A nanobody against a hemerythrin domain-containing protein

Our starting design is a nanobody of 125 residues, set against a largely helical patch of a hemerythrin domain-containing protein from Geodermatophilaceae. It lies with CDR2, CDR3 and part of its framework along one target helix. Every structure and every verdict on binding here comes from computation, not from experiment.

The target sequence is: MQMSERCRSAAARLPHAGASTNRRQRSAGVADDRTGNGPRMSDFEITALVLAEHEIFRRDFAALDDLSGEDLAAAWEALHARLEVHAVAEEQLFYPLLAQEADGEQETAEGVHDHNDIRHAAAAVAEHEVGSEAWWEAVRNVRQVNADHMAEEETDFFPPFKEAVDDEQREALGMRWLAFHDEHEEAEGLSGADAKVDEVIAIEVPEGDPTV

The starting nanobody is: QVQLVESGGGSVQAGGSLRLSCAASGSTSSKYDFGWFRQAPGKEREGVAALMGSGGSPYYADSVKGRFTVSLDNAKNTVYLQMNSLKPEDTALYYCAALRRRPFGQTRGLDKLYWGQGTQVTVSA

Modelled complex:
Amino acid sequence: MQMSERCRSAAARLPHAGASTNRRQRSAGVADDRTGNGPRMSDFEITALVLAEHEIFRRDFAALDDLSGEDLAAAWEALHARLEVHAVAEEQLFYPLLAQEADGEQETAEGVHDHNDIRHAAAAVAEHEVGSEAWWEAVRNVRQVNADHMAEEETDFFPPFKEAVDDEQREALGMRWLAFHDEHEEAEGLSGADAKVDEVIAIEVPEGDPTV
Amino acid sequence: QVQLVESGGGSVQAGGSLRLSCAASGSTSSKYDFGWFRQAPGKEREGVAALMGSGGSPYYADSVKGRFTVSLDNAKNTVYLQMNSLKPEDTALYYCAALRRRPFGQTRGLDKLYWGQGTQVTVSA
Repeated sequence: MQMSERCRSAAARLPHAGASTNRRQRSAGVADDRTGNGPRMSDFEITALVLAEHEIFRRDFAALDDLSGEDLAAAWEALHARLEVHAVAEEQLFYPLLAQEADGEQETAEGVHDHNDIRHAAAAVAEHEVGSEAWWEAVRNVRQVNADHMAEEETDFFPPFKEAVDDEQREALGMRWLAFHDEHEEAEGLSGADAKVDEVIAIEVPEGDPTV
Repeated sequence: QVQLVESGGGSVQAGGSLRLSCAASGSTSSKYDFGWFRQAPGKEREGVAALMGSGGSPYYADSVKGRFTVSLDNAKNTVYLQMNSLKPEDTALYYCAALRRRPFGQTRGLDKLYWGQGTQVTVSA
């Protein structure tokens, strides 16, 4: 009962630029007007899906302010789980190619370190009673660290990635992004352990055709 | 290896319905994740719907959510896109795409979409 619609938003399964029911859909009554910007790339290419999930985080952190008690606890747990799924999906599907194809080893190291900082900040929330002042201070810290990280990805990491990884490959990665989220709903199967920069960078990049 | 052939496109008035089919051959549909994409004249291709994994939840773009339904009939190796409450902005060439399912942490750059030829959907005001 409890986790009503607000919690459901926080717990939305897929990075959903538009899948499950929630608020973005409900942006309900909001027209599909795209007139103000450049072309909308496929909603299913990986950078669009990452961005869509970043917007969900912005919305869902803000929505916590309207909750209390068990509803707040459940919404936070769902948000925490989604942060972890998001981080691992990026470490598996985005950052290896950023490092290997877009000359982004330094940026990948920064991004992985940011993910670990977010993991540590989020884990510390559990040290406090839900809804206490200390608890809210801890949640605001997660929100800030995550917000700074998301902005860096959007501003500094997406452009070189898009230049280095072509449209069709980004669409394929987008489908793998969706599959990852489907497989790991509520962080199922994920340990929450820190990621290691050298392991992320070393995830195998497929060979081109050597006979061409 | 998988070949995809779309069908079911056509012309319809706004508010109407169409069902697109994507017949997969050359491999079993159970080995793939499927997506529907569309491209309107002068625009970039965009994702419409995806169906992930065996028994996975479908995913929809915001612009079609609640109106479109994606499904798979494994016995017929066929993916469907049921399109209801069609609008003029749904006018596009619709493509089926398939991606071979693989363990994560491998083969990212070998993630290649196999495409059908497309089927035209035209929705008049």

Numbering runs sequentially along each chain, without an antibody scheme. The binder's framework Phe37 rests on the target's Phe44, Glu171 and Met175, while its Arg45 forms a salt bridge with Glu171. From CDR2, Met52 covers the target from Met175 to Asp182. From CDR3, Leu99, Phe104 and Asp111 gather around the target's Arg176. Each trial mutates the binder and is compared with the baseline, the best design so far.

We begin with Ser57→Asp and Leu113→Tyr, which seem to hurt predicted binding badly. In CDR2, Ser57 grazes the target's Asp182, and in CDR3, Leu113 sits against the target's Glu171 and Ala172. The variant has no reliable pose, so we can only guess: aspartate may repel Asp182, or tyrosine may crowd the helix.

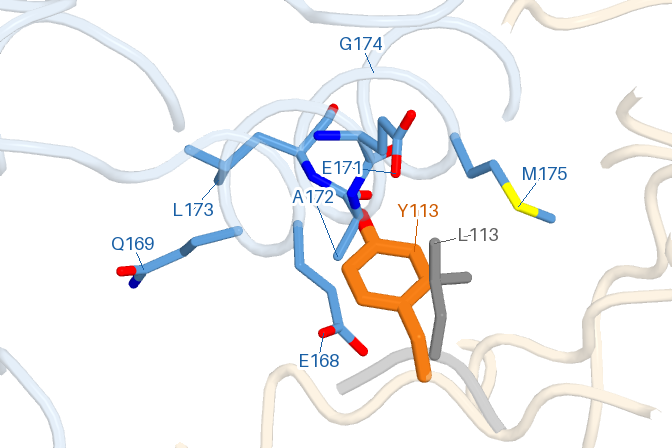
Leu113→Tyr on the baseline pose near the target's Glu171 and Ala172, with the old side chain gray, the new one orange and target residues blue. Here and below, any dashes link polar atoms that lie close in one sampled model; a bond that most other predictions lack is treated as absent in the text.

With Ser57→Gly and Arg108→Tyr, the binder is expected to bind far less readily. Arg108, in CDR3, lies against the target's Ile203, and tyrosine replaces its flexible, charged chain with a rigid ring, while glycine loosens CDR2. Again no dependable pose emerges to tell us which matters.

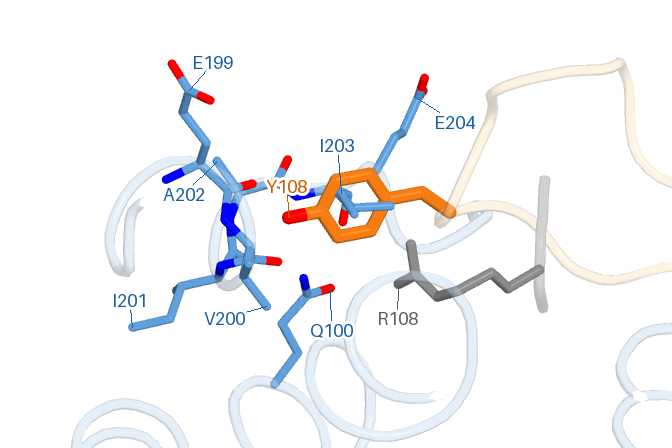
Arg108→Tyr on the baseline pose, near the target's Ile203 and Glu204.

Next come Arg102→Tyr and Arg108→Gly, probably a much worse binder by the prediction. In the baseline, the backbone of Arg102 hydrogen-bonds to the target's Arg176, and Arg108 meets Ile203. Removing two positive charges from CDR3 may be costly beside an acid-rich surface, but the variant cannot be placed with confidence.

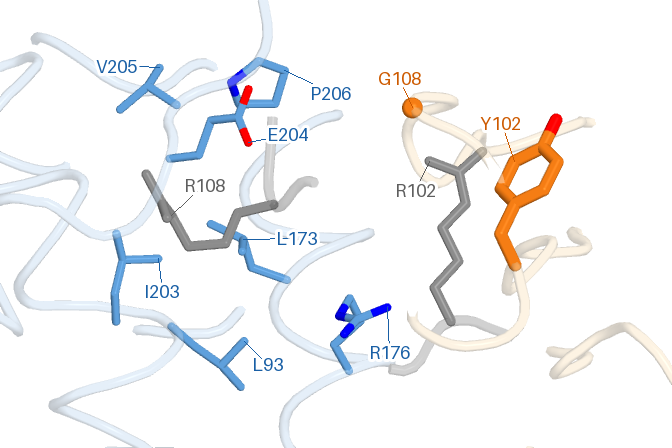
Arg102→Tyr and Arg108→Gly on the baseline pose, with the target's Arg176, Ile203 and Glu204.

Leu99→Val with Arg102→Phe, both in CDR3, seems to hurt predicted binding. Valine still touches the target's Met175 and Arg176, and phenylalanine keeps the backbone hydrogen bond to Arg176, which needs no particular side chain. The binder's Met52 does slip off the target's Asp182, but the contacts explain little.

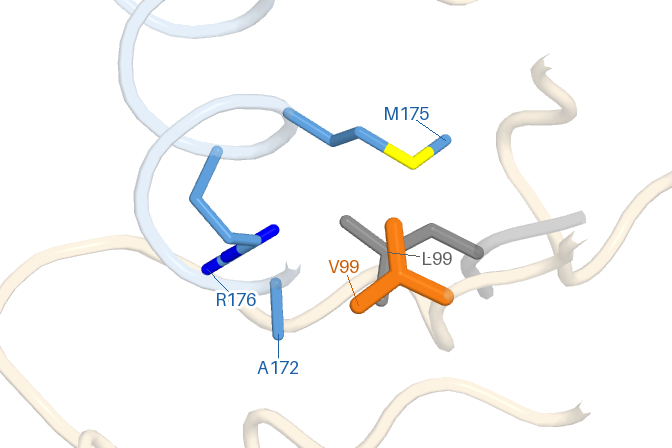
Leu99→Val beside the target's Ala172, Met175 and Arg176.

With Thr107→Ser and Arg108→Lys, the binder is expected to bind more readily. In CDR3, Thr107 only brushed the target's Glu204, and serine makes no lasting contact. Lysine, though, trades arginine's contact with Ile203 for a salt bridge with Glu204 as the pose shifts. That charge pair is a plausible reason, although the mutations are never tested apart. Both carry forward into the new baseline, where the binder's Ser57 hydrogen-bonds to the target's Asp182.

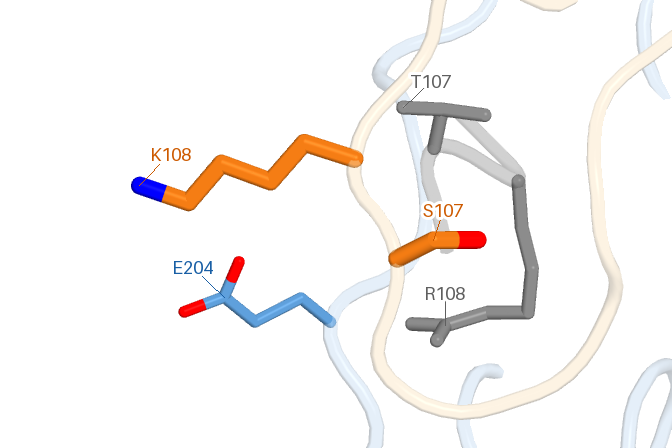
Thr107→Ser and Arg108→Lys near the target's Glu204, with the old binder laid onto the new pose.

Now take Asp111→Asn and Leu113→Ile, which probably make a much worse binder in the model. In CDR3, Asp111 forms a salt bridge with the target's Arg176 and touches Pro206, whereas neutral asparagine offers only a hydrogen bond to Arg176. Isoleucine keeps leucine's contacts with Glu171 and Ala172 but loses Met175. The pose moves, and the binder's Arg102 loses its bond to Arg176. Even such conservative swaps may give up a needed charge or shape.

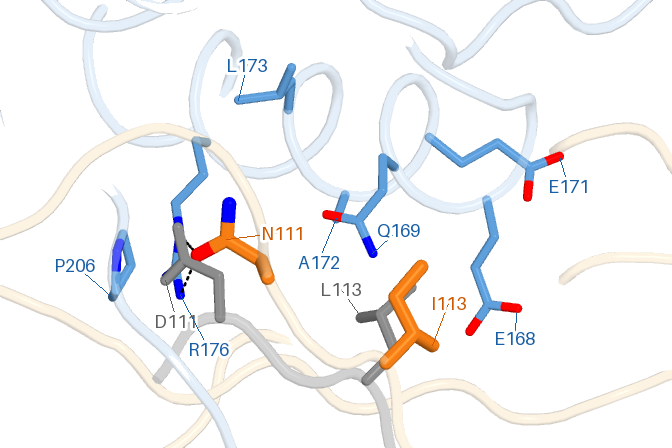
Asp111→Asn and Leu113→Ile with the target's Glu171, Ala172, Arg176 and Pro206.

Ser57→Thr with Gly105→Trp seems to hurt computed binding. Threonine preserves the hydrogen bond to the target's Asp182. At the tip of CDR3, however, glycine's backbone bonded to the target's Gln92, and tryptophan finds no steady partner. The pose shifts and Lys108 loses its salt bridge, so perhaps this turn needs glycine's small size and flexibility.

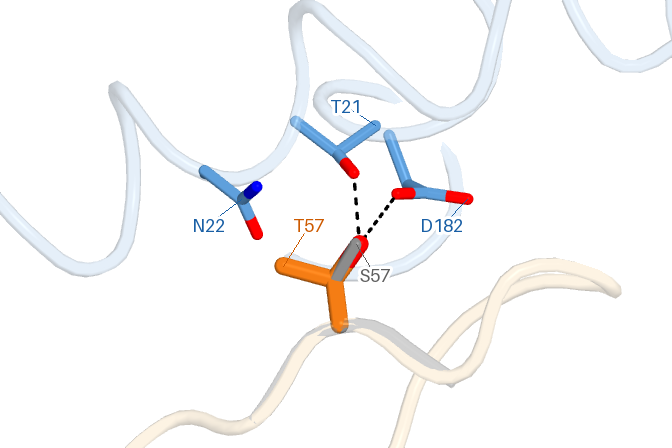
Ser57→Thr near the target's Thr21, Asn22 and Asp182, with the old binder laid onto the new pose.

With Tyr59→Lys and Leu99→Ile, the binder is predicted to bind far less readily. The CDR2 tyrosine rests on the target's Cys7 and Leu178, and Leu99 on Met175 and Arg176. No trustworthy pose remains. Lysine may suit that nonpolar spot poorly, and isoleucine, like valine earlier, branches closer to the backbone than leucine.

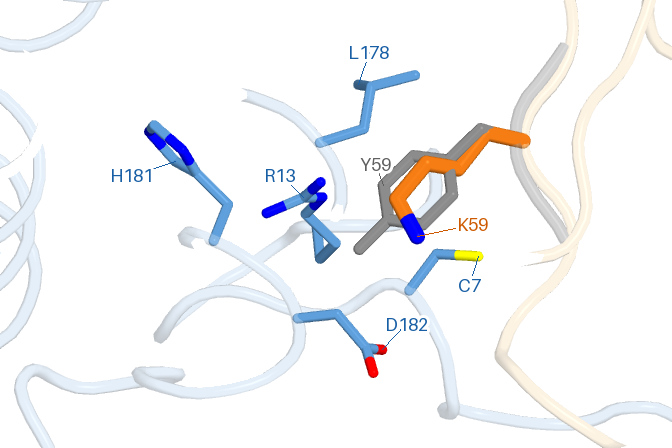
Tyr59→Lys on the baseline pose, near the target's Cys7 and Leu178.

Ser57→His with Phe104→Arg is probably a worse binder, as modelled. Histidine gives up the hydrogen bond to the target's Asp182 and merely grazes it and Arg24. Phe104 nestles among the target's Leu93, Arg176, Ala179, Phe180 and Glu183, but arginine only skims Glu183. The binder's Arg102, Gly105 and Lys108 lose their bonds too, suggesting that the ring helps to seat CDR3.

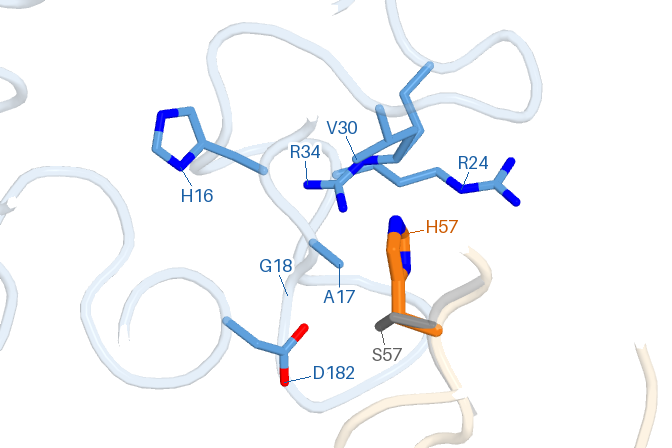
Ser57→His near the target's Arg24 and Asp182, with the old binder laid onto the new pose.

In CDR1, Asp33→Leu with Gly35→Tyr seems to hurt predicted binding severely. Both original residues hardly reach the target's Met175. Both replacements press on it, and tyrosine also reaches the target's Phe44. But the pose shifts, the binder's Phe37 loses both of those partners, and Met52 loses Met175. The added bulk appears to displace existing packing.

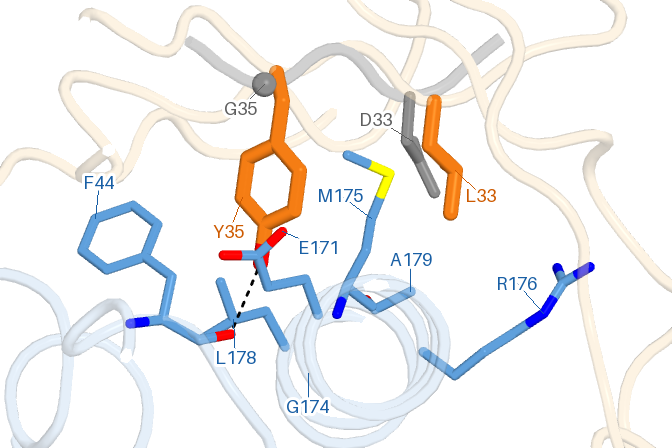
Asp33→Leu and Gly35→Tyr with the target's Phe44, Met175 and Ala179.

With Phe34→Tyr and Met52→His, the binder is expected to bind much less readily. Phe34, in CDR1, scarcely touches the target's Met175, while Met52 spreads over Met175, Leu178, Ala179 and Asp182. A polar ring may fit that mostly greasy stretch badly, though without a credible pose this is conjecture.

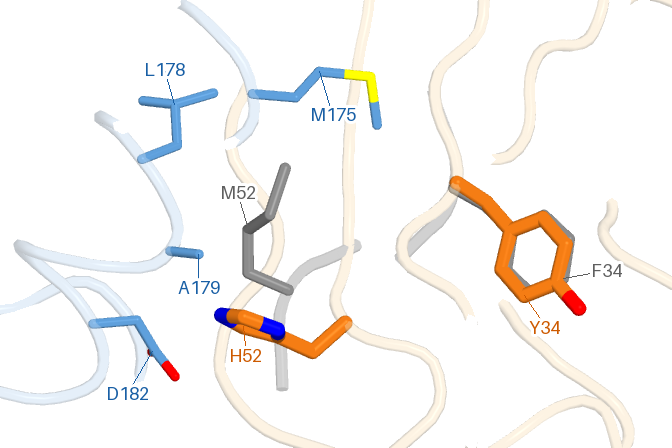
Phe34→Tyr and Met52→His on the baseline pose, with the target's Met175, Leu178, Ala179 and Asp182.

Gly56→Leu with Leu99→Phe probably gives a much worse binder in the calculation. Position 56, in CDR2, has no steady target contact either way, and phenylalanine keeps leucine's partners, Met175 and Arg176. Yet the pose shifts, Arg102 stops leaning on the target's Arg176, and Phe104 leaves Glu183. The ring may be too large, or CDR2 may need its glycine.

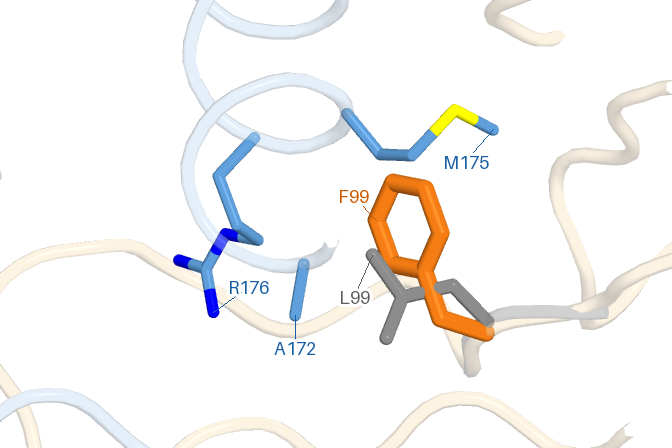
Leu99→Phe beside the target's Ala172, Met175 and Arg176.

In CDR2, Ala50→Tyr with Gly55→Gln seems to hurt modelled binding greatly. Position 55 stays clear of the target. Alanine touched the target's Phe44, while tyrosine adds Met175, Leu178 and a hydrogen bond to Glu171. In the shifted pose, however, the binder's Phe37 loses Phe44 and Met175, and its Arg45 loses the salt bridge to Glu171. Tyrosine seems to gain contacts at the framework's expense.

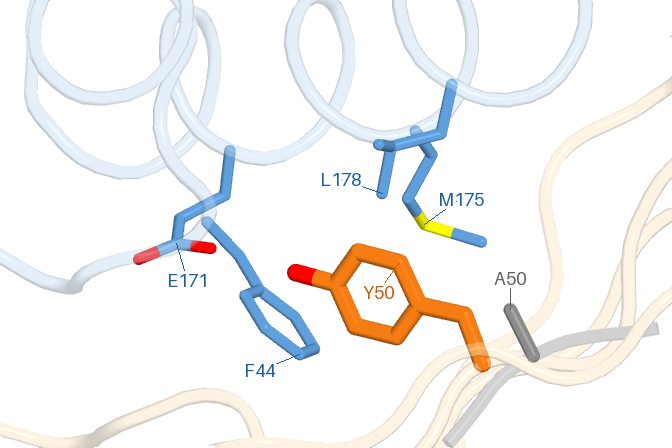
Ala50→Tyr among the target's Phe44, Glu171, Met175 and Leu178.

With Gly55→Trp and Phe104→Tyr, the binder is predicted to bind far less readily. Tryptophan just brushes the target's Asp182, where glycine touched nothing. Tyrosine keeps Phe180 and meets Gln92, but leaves the rest of phenylalanine's pocket, and the backbone bonds from Arg102 and Gly105 disappear. The pocket may have no place for a hydroxyl, though tryptophan could share the blame.

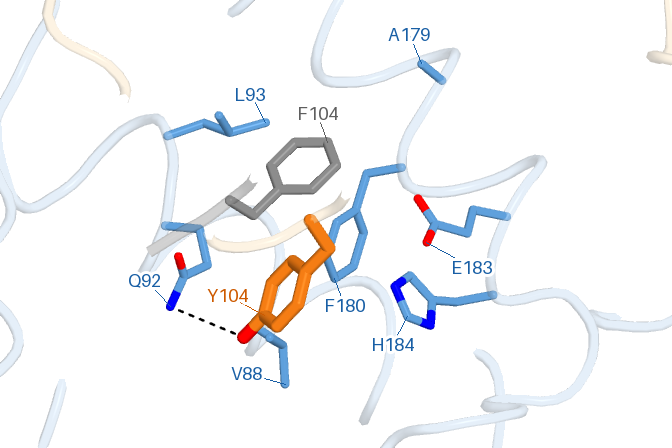
Phe104→Tyr with the target's Gln92, Leu93, Ala179, Phe180 and Glu183.

Met52→Ile with Gly55→Asp is probably a better binder, according to the model. Isoleucine keeps the target's Leu178, Ala179 and Asp182 and lets go of Met175, while aspartate, like glycine, makes no steady contact. The pose shifts. A compact nonpolar side chain may seat CDR2 better, but the contacts do not settle the cause. Both mutations are kept.

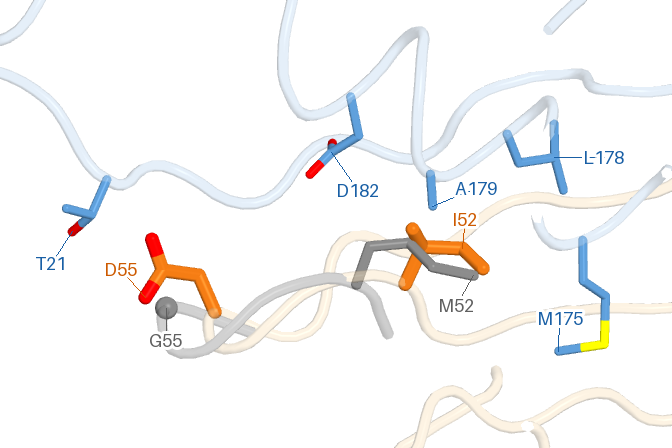
Met52→Ile and Gly55→Asp near the target's Met175, Leu178, Ala179 and Asp182.

That design is the best overall, carrying Met52→Ile, Gly55→Asp, Thr107→Ser and Arg108→Lys. It is predicted to bind far better than the start, with a confidently modelled interface.

Its sequence is: QVQLVESGGGSVQAGGSLRLSCAASGSTSSKYDFGWFRQAPGKEREGVAALIGSDGSPYYADSVKGRFTVSLDNAKNTVYLQMNSLKPEDTALYYCAALRRRPFGQSKGLDKLYWGQGTQVTVSA

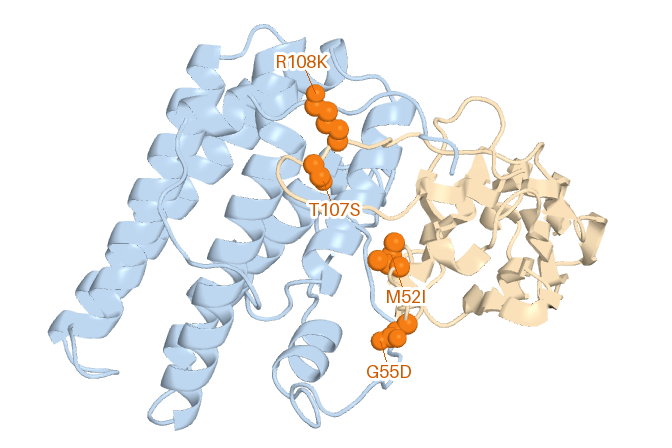
The final complex, with the target pale blue, the binder pale orange and the side chains that differ from the start as orange spheres.

So what does this target want? Since mutations always came in pairs, each lesson is an inference. The predictions favor nonpolar side chains fitted closely to the helix: the binder's Phe37 and Leu99 on the target's Met175, Leu113 on Glu171 and Ala172, Ile52 on Leu178 and Ala179, Tyr59 on Leu178, and Phe104 in the pocket by Leu93 and Phe180.

Around that core they favor matched charges, with the binder's Arg45 facing the target's Glu171, Asp111 facing Arg176 and Lys108 facing Glu204. They also favor a small hydroxyl at binder position 57 for the target's Asp182, and glycine at 105, whose backbone meets Gln92.

They argue against bulk at binder positions 35 and 50, polar replacements at 52 and 104, reshaping Leu99 or Leu113, and neutralizing Asp111. Above all, they discourage adding contacts that push aside those the framework and CDR3 already make.